# Fitting a nanobody to the strands of bL21

How do you grip a surface where greasy and charged side chains sit side by side? This site on bL21, a protein of the bacterial large ribosomal subunit, is mostly β-strand, with valines and aromatic rings among acidic and basic residues. A binder has to cover the nonpolar parts without stranding the charges.

Target sequence: MYAVINFKGHQYKVKEGDKFVVNRLETEEGKNLTVKEVLMTFDEAETDIKVGHPFVEGGKVELKVLSHRLGDKIRVFKMKAKKRYMRNKGHRQNETVVEVVKIG

Starting nanobody: DVQLVESGGGLVQAGGSLGLSCAASGTTSDQDEMGWYRQAPGKQREMVATSLSEKTINYADSAKGRFTISRDNAKNTVYLQMNSLKPEDTAVYYCNYLDLRLGRPGKNYWGQGTQVTVSS

A model of the two together, with the target as the first chain:
């Protein structure tokens, strides 16, 4: 079974066991949270499809927080002193890795 | 694209040990999850061990206490040390790489698999 969820401004097509990365959450590592903004659910054969208006009634997806981390380093570019400035430090986004524990 | 090459499989007697390794190429981050799955004939593929980080390691109940996952990020390589092997451990072992990027679901990559056969 798959679900399409709306979570933290993004939409994710997920199934149980899937992992994905979001901006840092307040939930502690090892704790669960429930997503109720479920846009649709469907099976692998697409024979039992439920579409929300906007959310599927009674739909939920349970996530487990696996890890909080700093994301990959990205460059911060500024227009002053262009060559020297391009060698400045990078930025790393605070991120959370979650796992889909249950759909339904 | 990420490519995975497993090695170290083979035939071993029950009670023996075997070390698997998997080299990843084409990776862009050392923060991705790596792991080992296995599939016995007629069964579904199952997780054996995964490593998201040094602190976030998970084992199947059947592997706990006998198998140890480790990784060398400088070589983009994951290892599975298998001790006290049993005939039930006979399977094709697959390396898994999970590319984890902000804003999208993780993307799985799979190796071709390496056969592990444990004789009684």
């Amino acid at each position: 079974m798959y679900a399409v969820i709306n979570f933290k401004g993004h939409q994710y097509k997920v199934k149980e066991g899937d992992k994905f990365v979001v901006n840092r959450l307040e939930t502690e590592e090892g704790k669960n949270l429930t997503v109720k903004e479920v846009l649709m659910t469907f099976d692998e054969a697409e024979t039992d499809i439920k579409v929300g208006h906007p959310f599927v009634e009674g739909g939920k997806v349970e996530l487990k927080v696996l890890s909080h981390r700093l994301g990959d380093k990205i460059r911060v570019f500024k227009m002053k002193a262009k060559k020297r400035y391009m060698r400045n430090k990078g930025h790393r986004q605070n991120e959370t890795v979650v796992e889909v524990v249950k759909i339904g | 694209d990420v490519q995975l090459v497993e090695s170290g499989g083979g035939l071993v007697q029950a009670g023996g040990s075997l070390g698997l390794s998997c080299a990843a190429s084409g990776t862009t981050s050392d923060q991705d999850e790596m792991g080992w799955y296995r599939q016995a004939p007629g069964k579904q593929r199952e997780m054996v061990a995964t490593s998201l980080s040094e602190k976030t390691i998970n084992y199947a109940d059947s592997a706990k206490g006998r198998f140890t996952i480790s990784r060398d990020n400088a070589k983009n390589t994951v290892y599975l040390q298998m001790n006290s092997l049993k005939p039930e451990d006979t399977a094709v072992y697959y390396c898994n790489y999970l590319d984890l990027r902000l804003g999208r679901p993780g993307k799985n990559y799979w190796g071709q698999g390496t056969q592990v056969t444990v004789s009684s």

All structures and binding outcomes here come from computation, not measurement. Numbering runs sequentially along each chain rather than by an antibody scheme. Mutations fall in the nanobody's binding loops, CDR1 to CDR3, and each mutant is built on and compared with the current lead, initially the starting design.

## 1. Ser29→Lys and Leu100→Tyr

In CDR1, Ser29 hydrogen-bonds to target Asp72. In CDR3, Leu100 lies against target Lys19 and Val21, its backbone bonding to Arg69. Can both grow?

Result: Predicted affinity falls sharply. No reliable binding pose emerges, so contacts cannot show why.

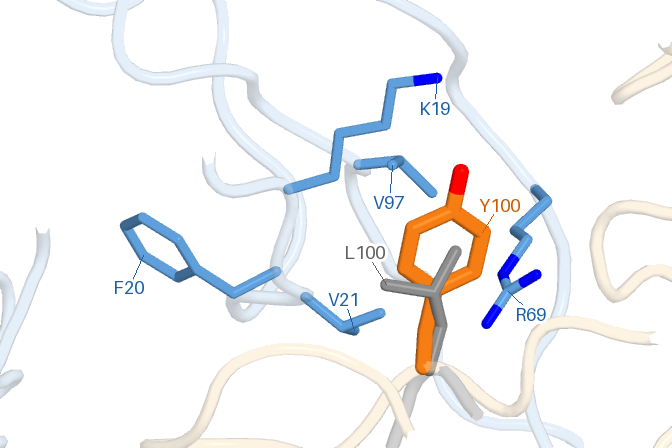
Leu100→Tyr, with the old side chain gray, the new one orange, and target residues including Lys19, Val21 and Arg69 blue. In every panel, a dashed line is a polar contact in that particular model; the description keeps to bonds found in a majority of the models.

## 2. Leu52→Tyr and Arg101→Val

CDR2's Leu52 rests on target Val97, while CDR3's Arg101 grazes target Val21. What about adding a ring and removing a charge?

Result: The pair is predicted to be very harmful. The nanobody's placement becomes uncertain, perhaps because tyrosine is too bulky here.

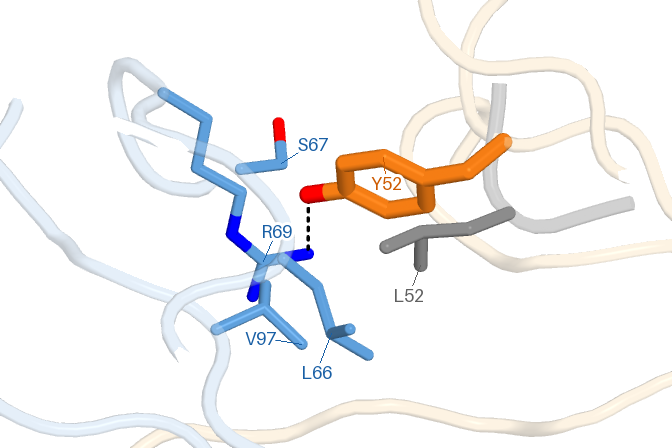
Leu52→Tyr near target Leu66 and Val97.

## 3. Leu100→Ala and Leu102→Ile

Leu100 covers target Lys19 and Val21, and its CDR3 neighbor Leu102 nestles among target Val21, Val22, Asn23, Gln93 and Glu95. Will other hydrocarbons serve?

Result: Predicted binding is greatly reduced, with no convincing pose. Shortening one side chain and moving the other's branch may spoil the fit.

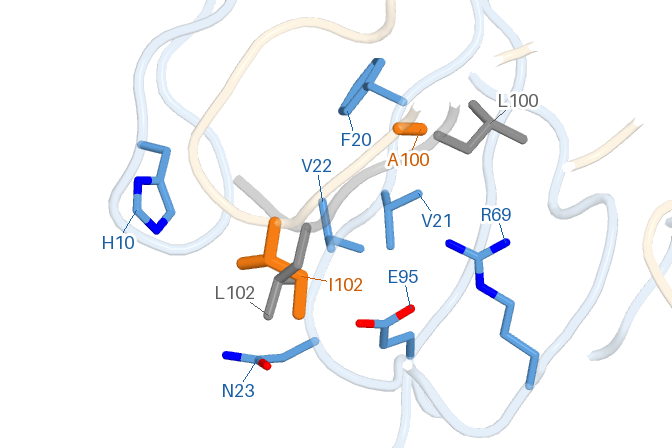
Leu100→Ala and Leu102→Ile around target Val21, Val22 and Arg69.

## 4. Glu33→Asp and Leu102→Asp

CDR1's Glu33 forms a salt bridge with target Lys19, and Leu102 touches target Val21 and Glu95. How does aspartate fare at both?

Result: The modelled interaction gets much weaker. The geometry is unresolved, but Asp33 may fall short of the lysine, and target Glu95 may repel Asp102.

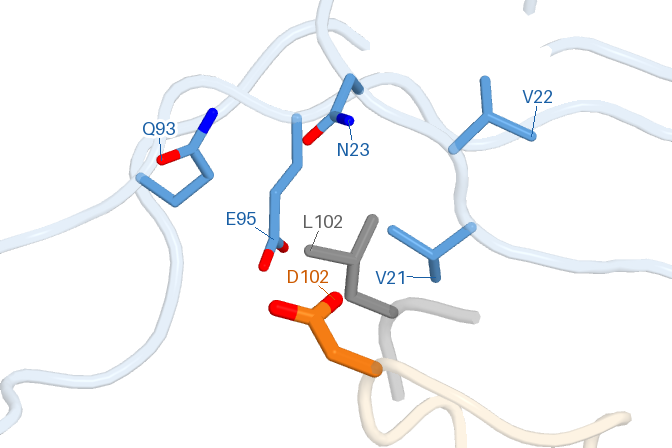
Leu102→Asp, overlaid on the current lead's pose, near target Val21 and Glu95.

## 5. Glu33→Trp and Gly106→Gln

Glu33 pairs with the charge of target Lys19, while CDR3's Gly106 bonds to that residue backbone to backbone. Do larger residues suit them?

Result: This mutant is predicted to weaken binding severely. No dependable complex forms, possibly reflecting the loss of the acid or of glycine's flexibility.

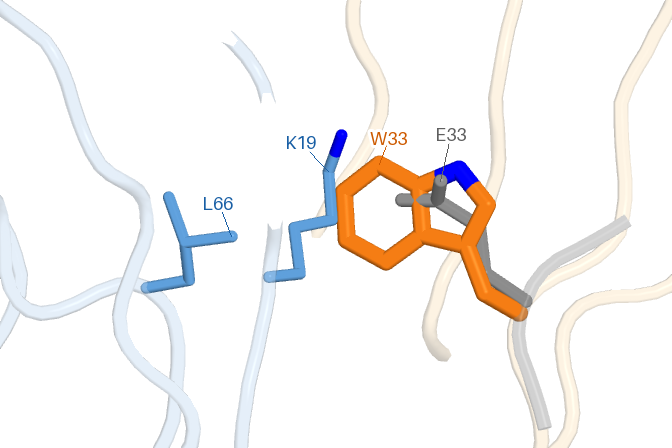
Glu33→Trp beside target Lys19 and Leu66.

## 6. Thr56→Leu and Leu98→Phe

CDR2's Thr56 brushes target Leu66 and Ser67, and CDR3's Leu98 leans on target Lys19. What does more nonpolar surface do?

Result: Predicted affinity falls steeply. Without a trustworthy pose, the cause stays open.

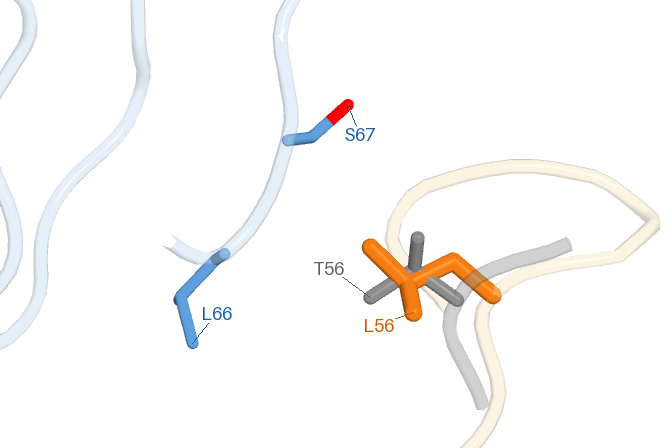
Thr56→Leu, placed on the current lead's pose, near target Leu66 and Ser67.

## 7. Glu33→Gln and Arg104→Ile

Glu33 bridges to target Lys19, whereas CDR3's Arg104 only skims target Phe20. What if both become neutral?

Result: Predicted binding is reduced. The nanobody changes pose, with Gln33 just reaching target Met40 and Ile104 grazing target Gln11 and Tyr12. The salt bridge may help set the original orientation.

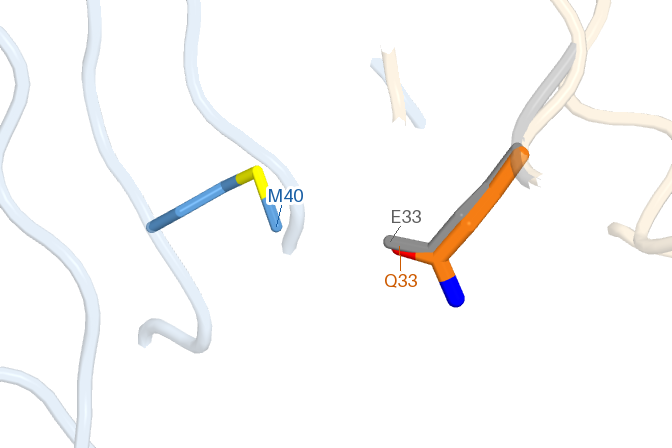
Glu33→Gln near target Met40, with the old binder overlaid on the new pose.

## 8. Leu98→Tyr and Gly106→Tyr

Leu98 and Gly106 both meet target Lys19, through packing and backbone bonding respectively. How do tyrosines compare?

Result: The modelled interaction gets weaker. Yet Tyr98 bonds to the target's Lys19 backbone, and Tyr106 bonds to target Asp18 while covering Lys19 and Phe20. Nanobody Gln31 also shifts its bond with target Asp72 to that residue's backbone. These contacts do not readily explain the decline.

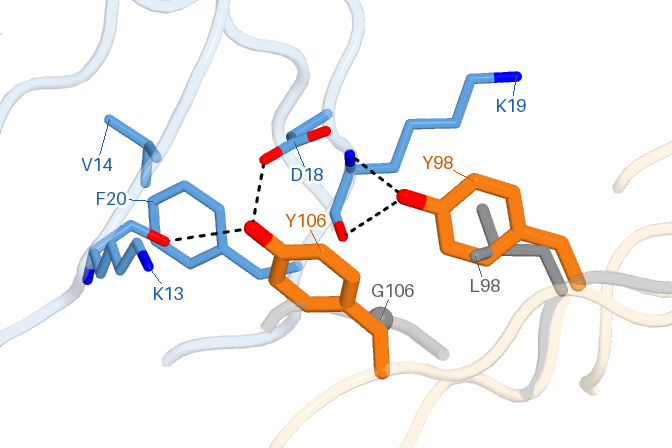
Leu98→Tyr and Gly106→Tyr beside target Asp18, Lys19 and Phe20.

## 9. Gln31→Phe and Glu33→Met

CDR1's Gln31 hydrogen-bonds with target Arg69, Leu70 and Asp72, while Glu33 pairs with target Lys19. Can nonpolar side chains stand in?

Result: Predicted binding is heavily reduced. The pose is uncertain, plausibly because neither side chain can replace those polar bonds.

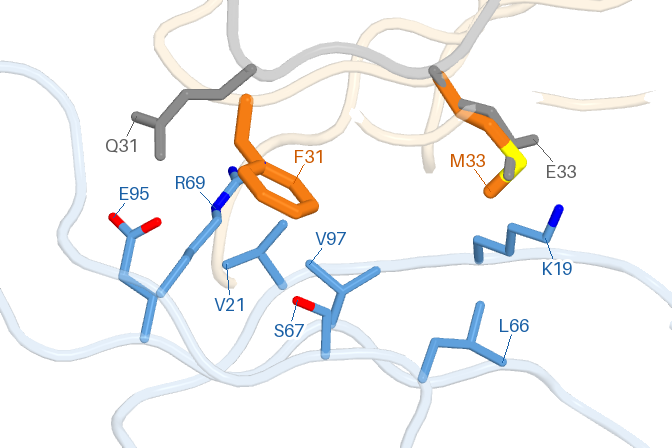
Gln31→Phe and Glu33→Met, overlaid on the current lead's pose, near target Lys19 and Arg69.

## 10. Arg101→Glu and Gly106→Phe

Arg101 lightly contacts target Val21, and Gly106 bonds to the backbone of target Lys19. What follows a charge reversal and a new ring?

Result: The combination is predicted to be highly harmful. It yields no credible pose, so neither mutation can be singled out.

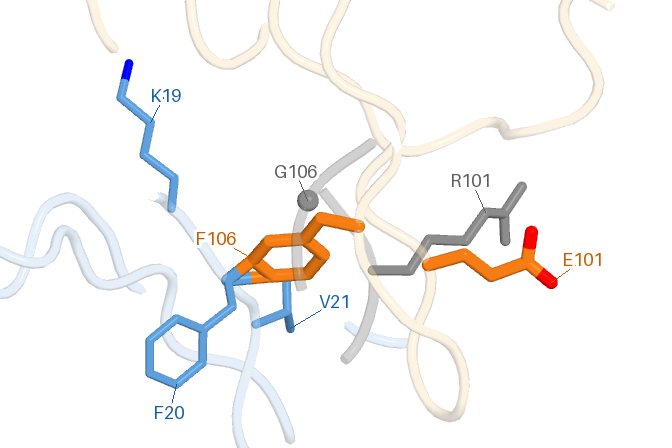
Arg101→Glu and Gly106→Phe along target Lys19, Phe20 and Val21.

## 11. Leu102→Met and Pro105→Ile

Leu102 occupies the patch around target Val21, while CDR3's Pro105 scarcely reaches target Lys19 and Phe20. How do methionine and isoleucine fit?

Result: Predicted affinity rises, and this becomes the current lead. Ile105 settles against target Tyr12, Asp18 and Phe20. Met102 keeps the patch except target Gln93, and Leu100 loses its backbone bond to target Arg69. Isoleucine's packing against the aromatic rings may outweigh those losses, though the mutations are not tested separately.

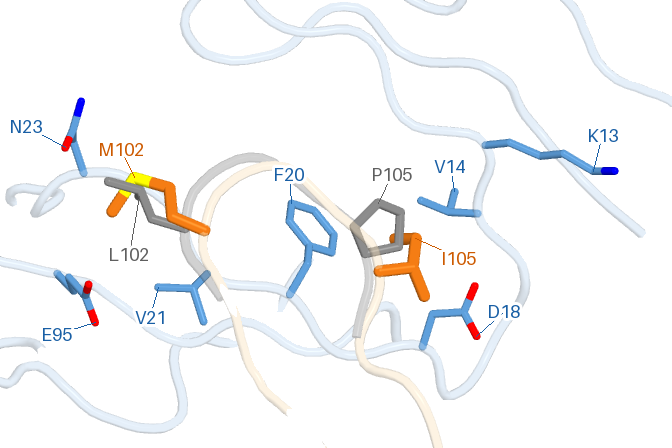
Leu102→Met and Pro105→Ile with target Asp18, Phe20 and Val21.

## 12. Thr28→Ile and Gln31→Asn

In CDR1, Thr28 grazes target Asp72, while Gln31 bonds to target Arg69, Leu70 and Asp72 and now touches Gly71. What about a nonpolar residue and a shorter amide?

Result: Predicted binding is improved, and both mutations carry forward. Asn31 keeps the hydrogen bonds but leaves Gly71, and Ile28 makes no lasting target contact. The shorter amide may cost less to hold still, but the contacts show no clear cause.

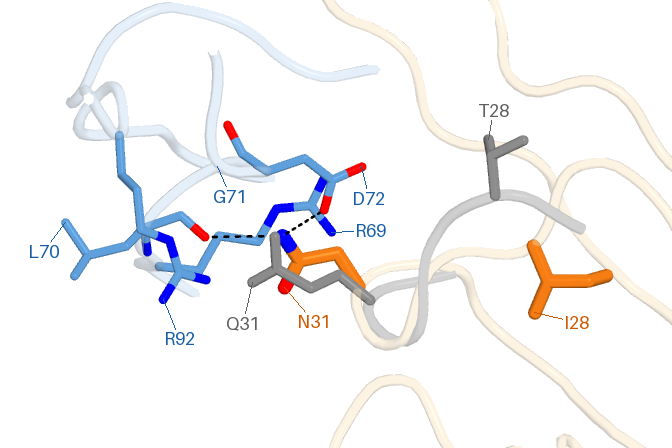
Thr28→Ile and Gln31→Asn near target Arg69, Leu70 and Asp72.

## 13. Asn31→Phe and Met102→Arg

Asn31 bonds to target Arg69, Leu70 and Asp72, and Met102 contacts target Val21, Val22, Asn23 and Glu95. Would a ring and a positive charge suit these spots?

Result: The pair is predicted to weaken binding. Phe31 spreads over target Arg69, Gly71, Asp72 and Arg92 but drops the Leu70 and Asp72 bonds. Arg102 gains a salt bridge to Glu95 while leaving Val22 and Asn23. Apparently the gains do not repay the losses.

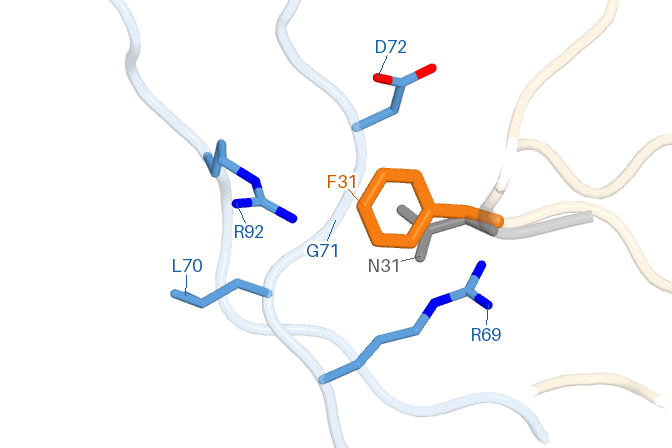
Asn31→Phe beside target Arg69, Asp72 and Arg92.

## 14. Met102→Val and Gly103→Ile

Met102 spans target Val21 to Asn23 and reaches Glu95, while Gly103 hardly meets target Tyr12 and Val21. Can bulk move one step along CDR3?

Result: The modelled interaction gets far weaker. Ile103 presses against target Tyr12, Val21 and Val22, but Val102 keeps only a faint touch on Val21. Valine is probably too short for its patch.

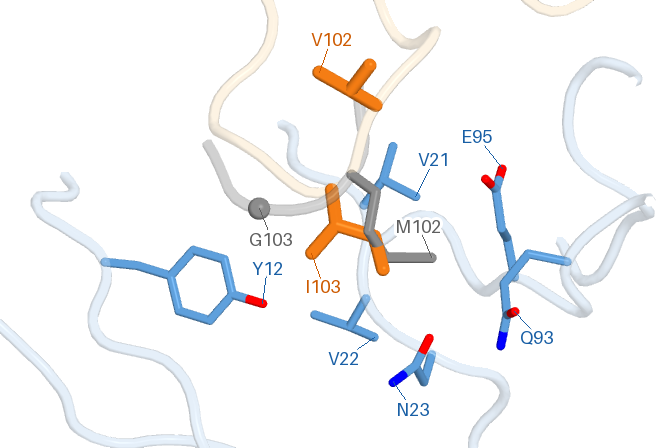
Met102→Val and Gly103→Ile near target Tyr12, Val21 and Val22.

## 15. Met102→Leu and Gly103→Trp

Met102 again covers the target's Val21 patch, with Gly103 skimming target Tyr12 and Val21. What if leucine returns beside a tryptophan?

Result: The change is predicted to strengthen binding, making this the current lead. Leu102 contacts target Val21, Val22 and Glu95. Trp103 lies against target His10 and hydrogen-bonds to it, while its backbone pairs with Val21. A flat ring bearing an NH plausibly suits histidine well.

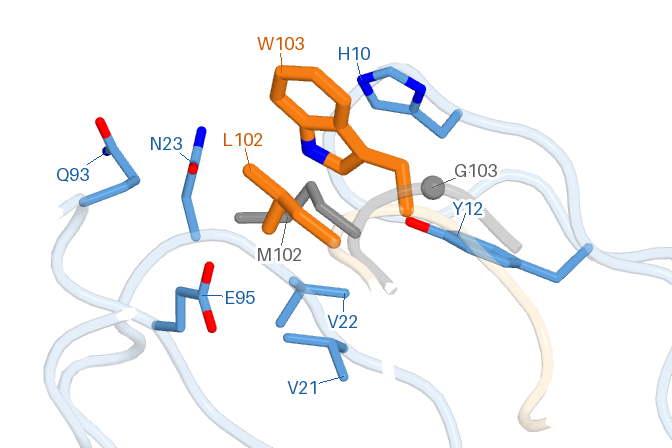
Met102→Leu and Gly103→Trp with target His10, Val21 and Glu95.

## 16. Asn31→Gln and Trp103→Gly

Asn31 holds target Arg69, Leu70 and Asp72, and Trp103 engages target His10 and Val21. What happens when both revert?

Result: Predicted affinity falls. Gly103 keeps the Val21 backbone bond but loses His10, and Gln31 now bonds to Asp72 through the target's backbone. Either change could contribute.

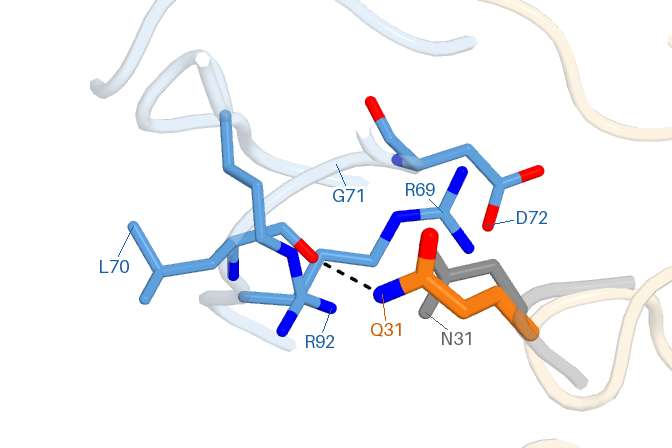
Asn31→Gln beside target Arg69, Leu70 and Asp72.

## 17. Leu100→Arg and Gly106→Tyr

Leu100 covers target Lys19 and Val21, its backbone bond to Arg69 now restored, and Gly106 pairs with target Lys19. How do arginine and tyrosine fare?

Result: Predicted binding is drastically reduced, and no pose is reliable. Arginine may be repelled by the target's nearby positive charges.

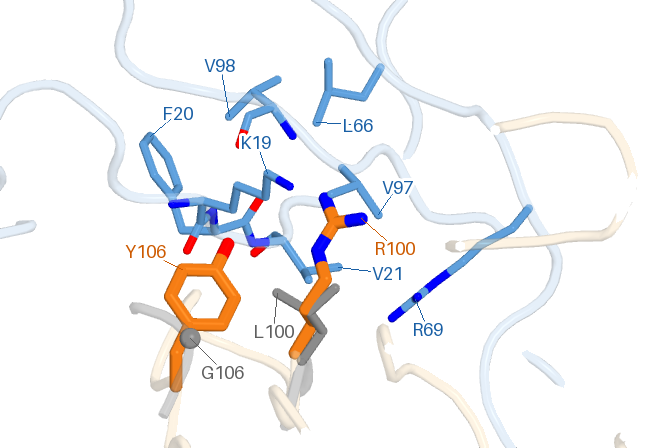
Leu100→Arg and Gly106→Tyr, placed on the current lead's pose, near target Lys19 and Arg69.

## 18. Thr56→Tyr and Leu102→His

Thr56 sits at the fringe of target Leu66 and Ser67, while Leu102 meets target Val21, Val22 and Glu95. Do polar rings fit?

Result: This mutant is predicted to be very harmful. Tyr56 hydrogen-bonds to target Glu29, and His102 to Glu95, but the histidine leaves both valines. Glu33 also loses its packing against target Lys19, and Trp103 its bond to target His10. New polar bonds seem a poor exchange for that fit.

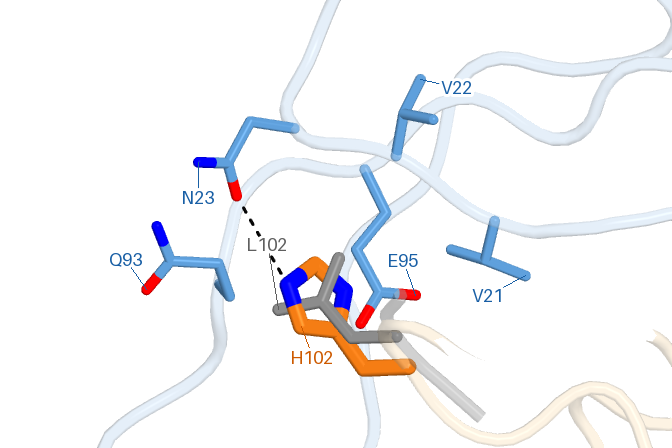
Leu102→His near target Val21, Val22 and Glu95.

## What this target wants

The best design is mutant 15, with predicted binding greatly improved over the start. It carries Thr28→Ile, Gln31→Asn, Gly103→Trp and Pro105→Ile, with position 102 back to leucine.

Final nanobody: DVQLVESGGGLVQAGGSLGLSCAASGTISDNDEMGWYRQAPGKQREMVATSLSEKTINYADSAKGRFTISRDNAKNTVYLQMNSLKPEDTAVYYCNYLDLRLWRIGKNYWGQGTQVTVSS

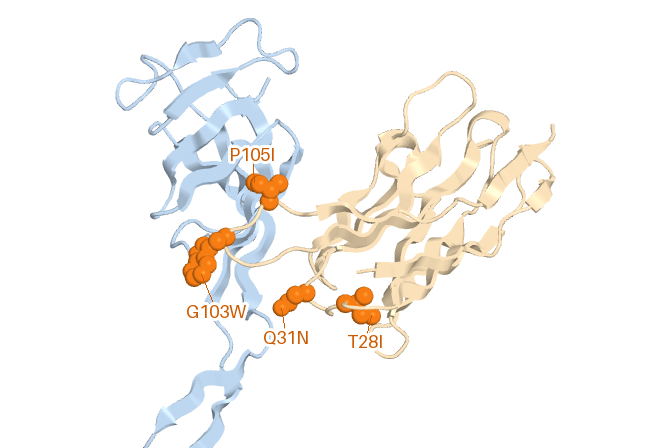
The final complex, with the target pale blue, the nanobody pale orange and side chains that differ from the start as orange spheres.

The final interface is confidently modelled, though paired mutations make single-position lessons tentative. The predictions favor a largely nonpolar CDR3: leucines at 98 and 100 against target Lys19, leucine or methionine at 102 over target Val21 and Val22, tryptophan at 103 against target His10, and isoleucine at 105 by target Tyr12 and Phe20. Gly106 supplies backbone pairing, and CDR2's Leu52 covers target Leu66 and Val97.

In CDR1 they favor polar partners: Ser29 and the short amide of Asn31 for target Asp72, and Glu33 for target Lys19. They argue against replacing Glu33 or Gly106, putting rings at 52, 98 or 100, enlarging Thr56, and placing polar or β-branched residues at 102. Extra contacts alone do not ensure better predicted binding, especially when existing packing or hydrogen bonds are given up to make them.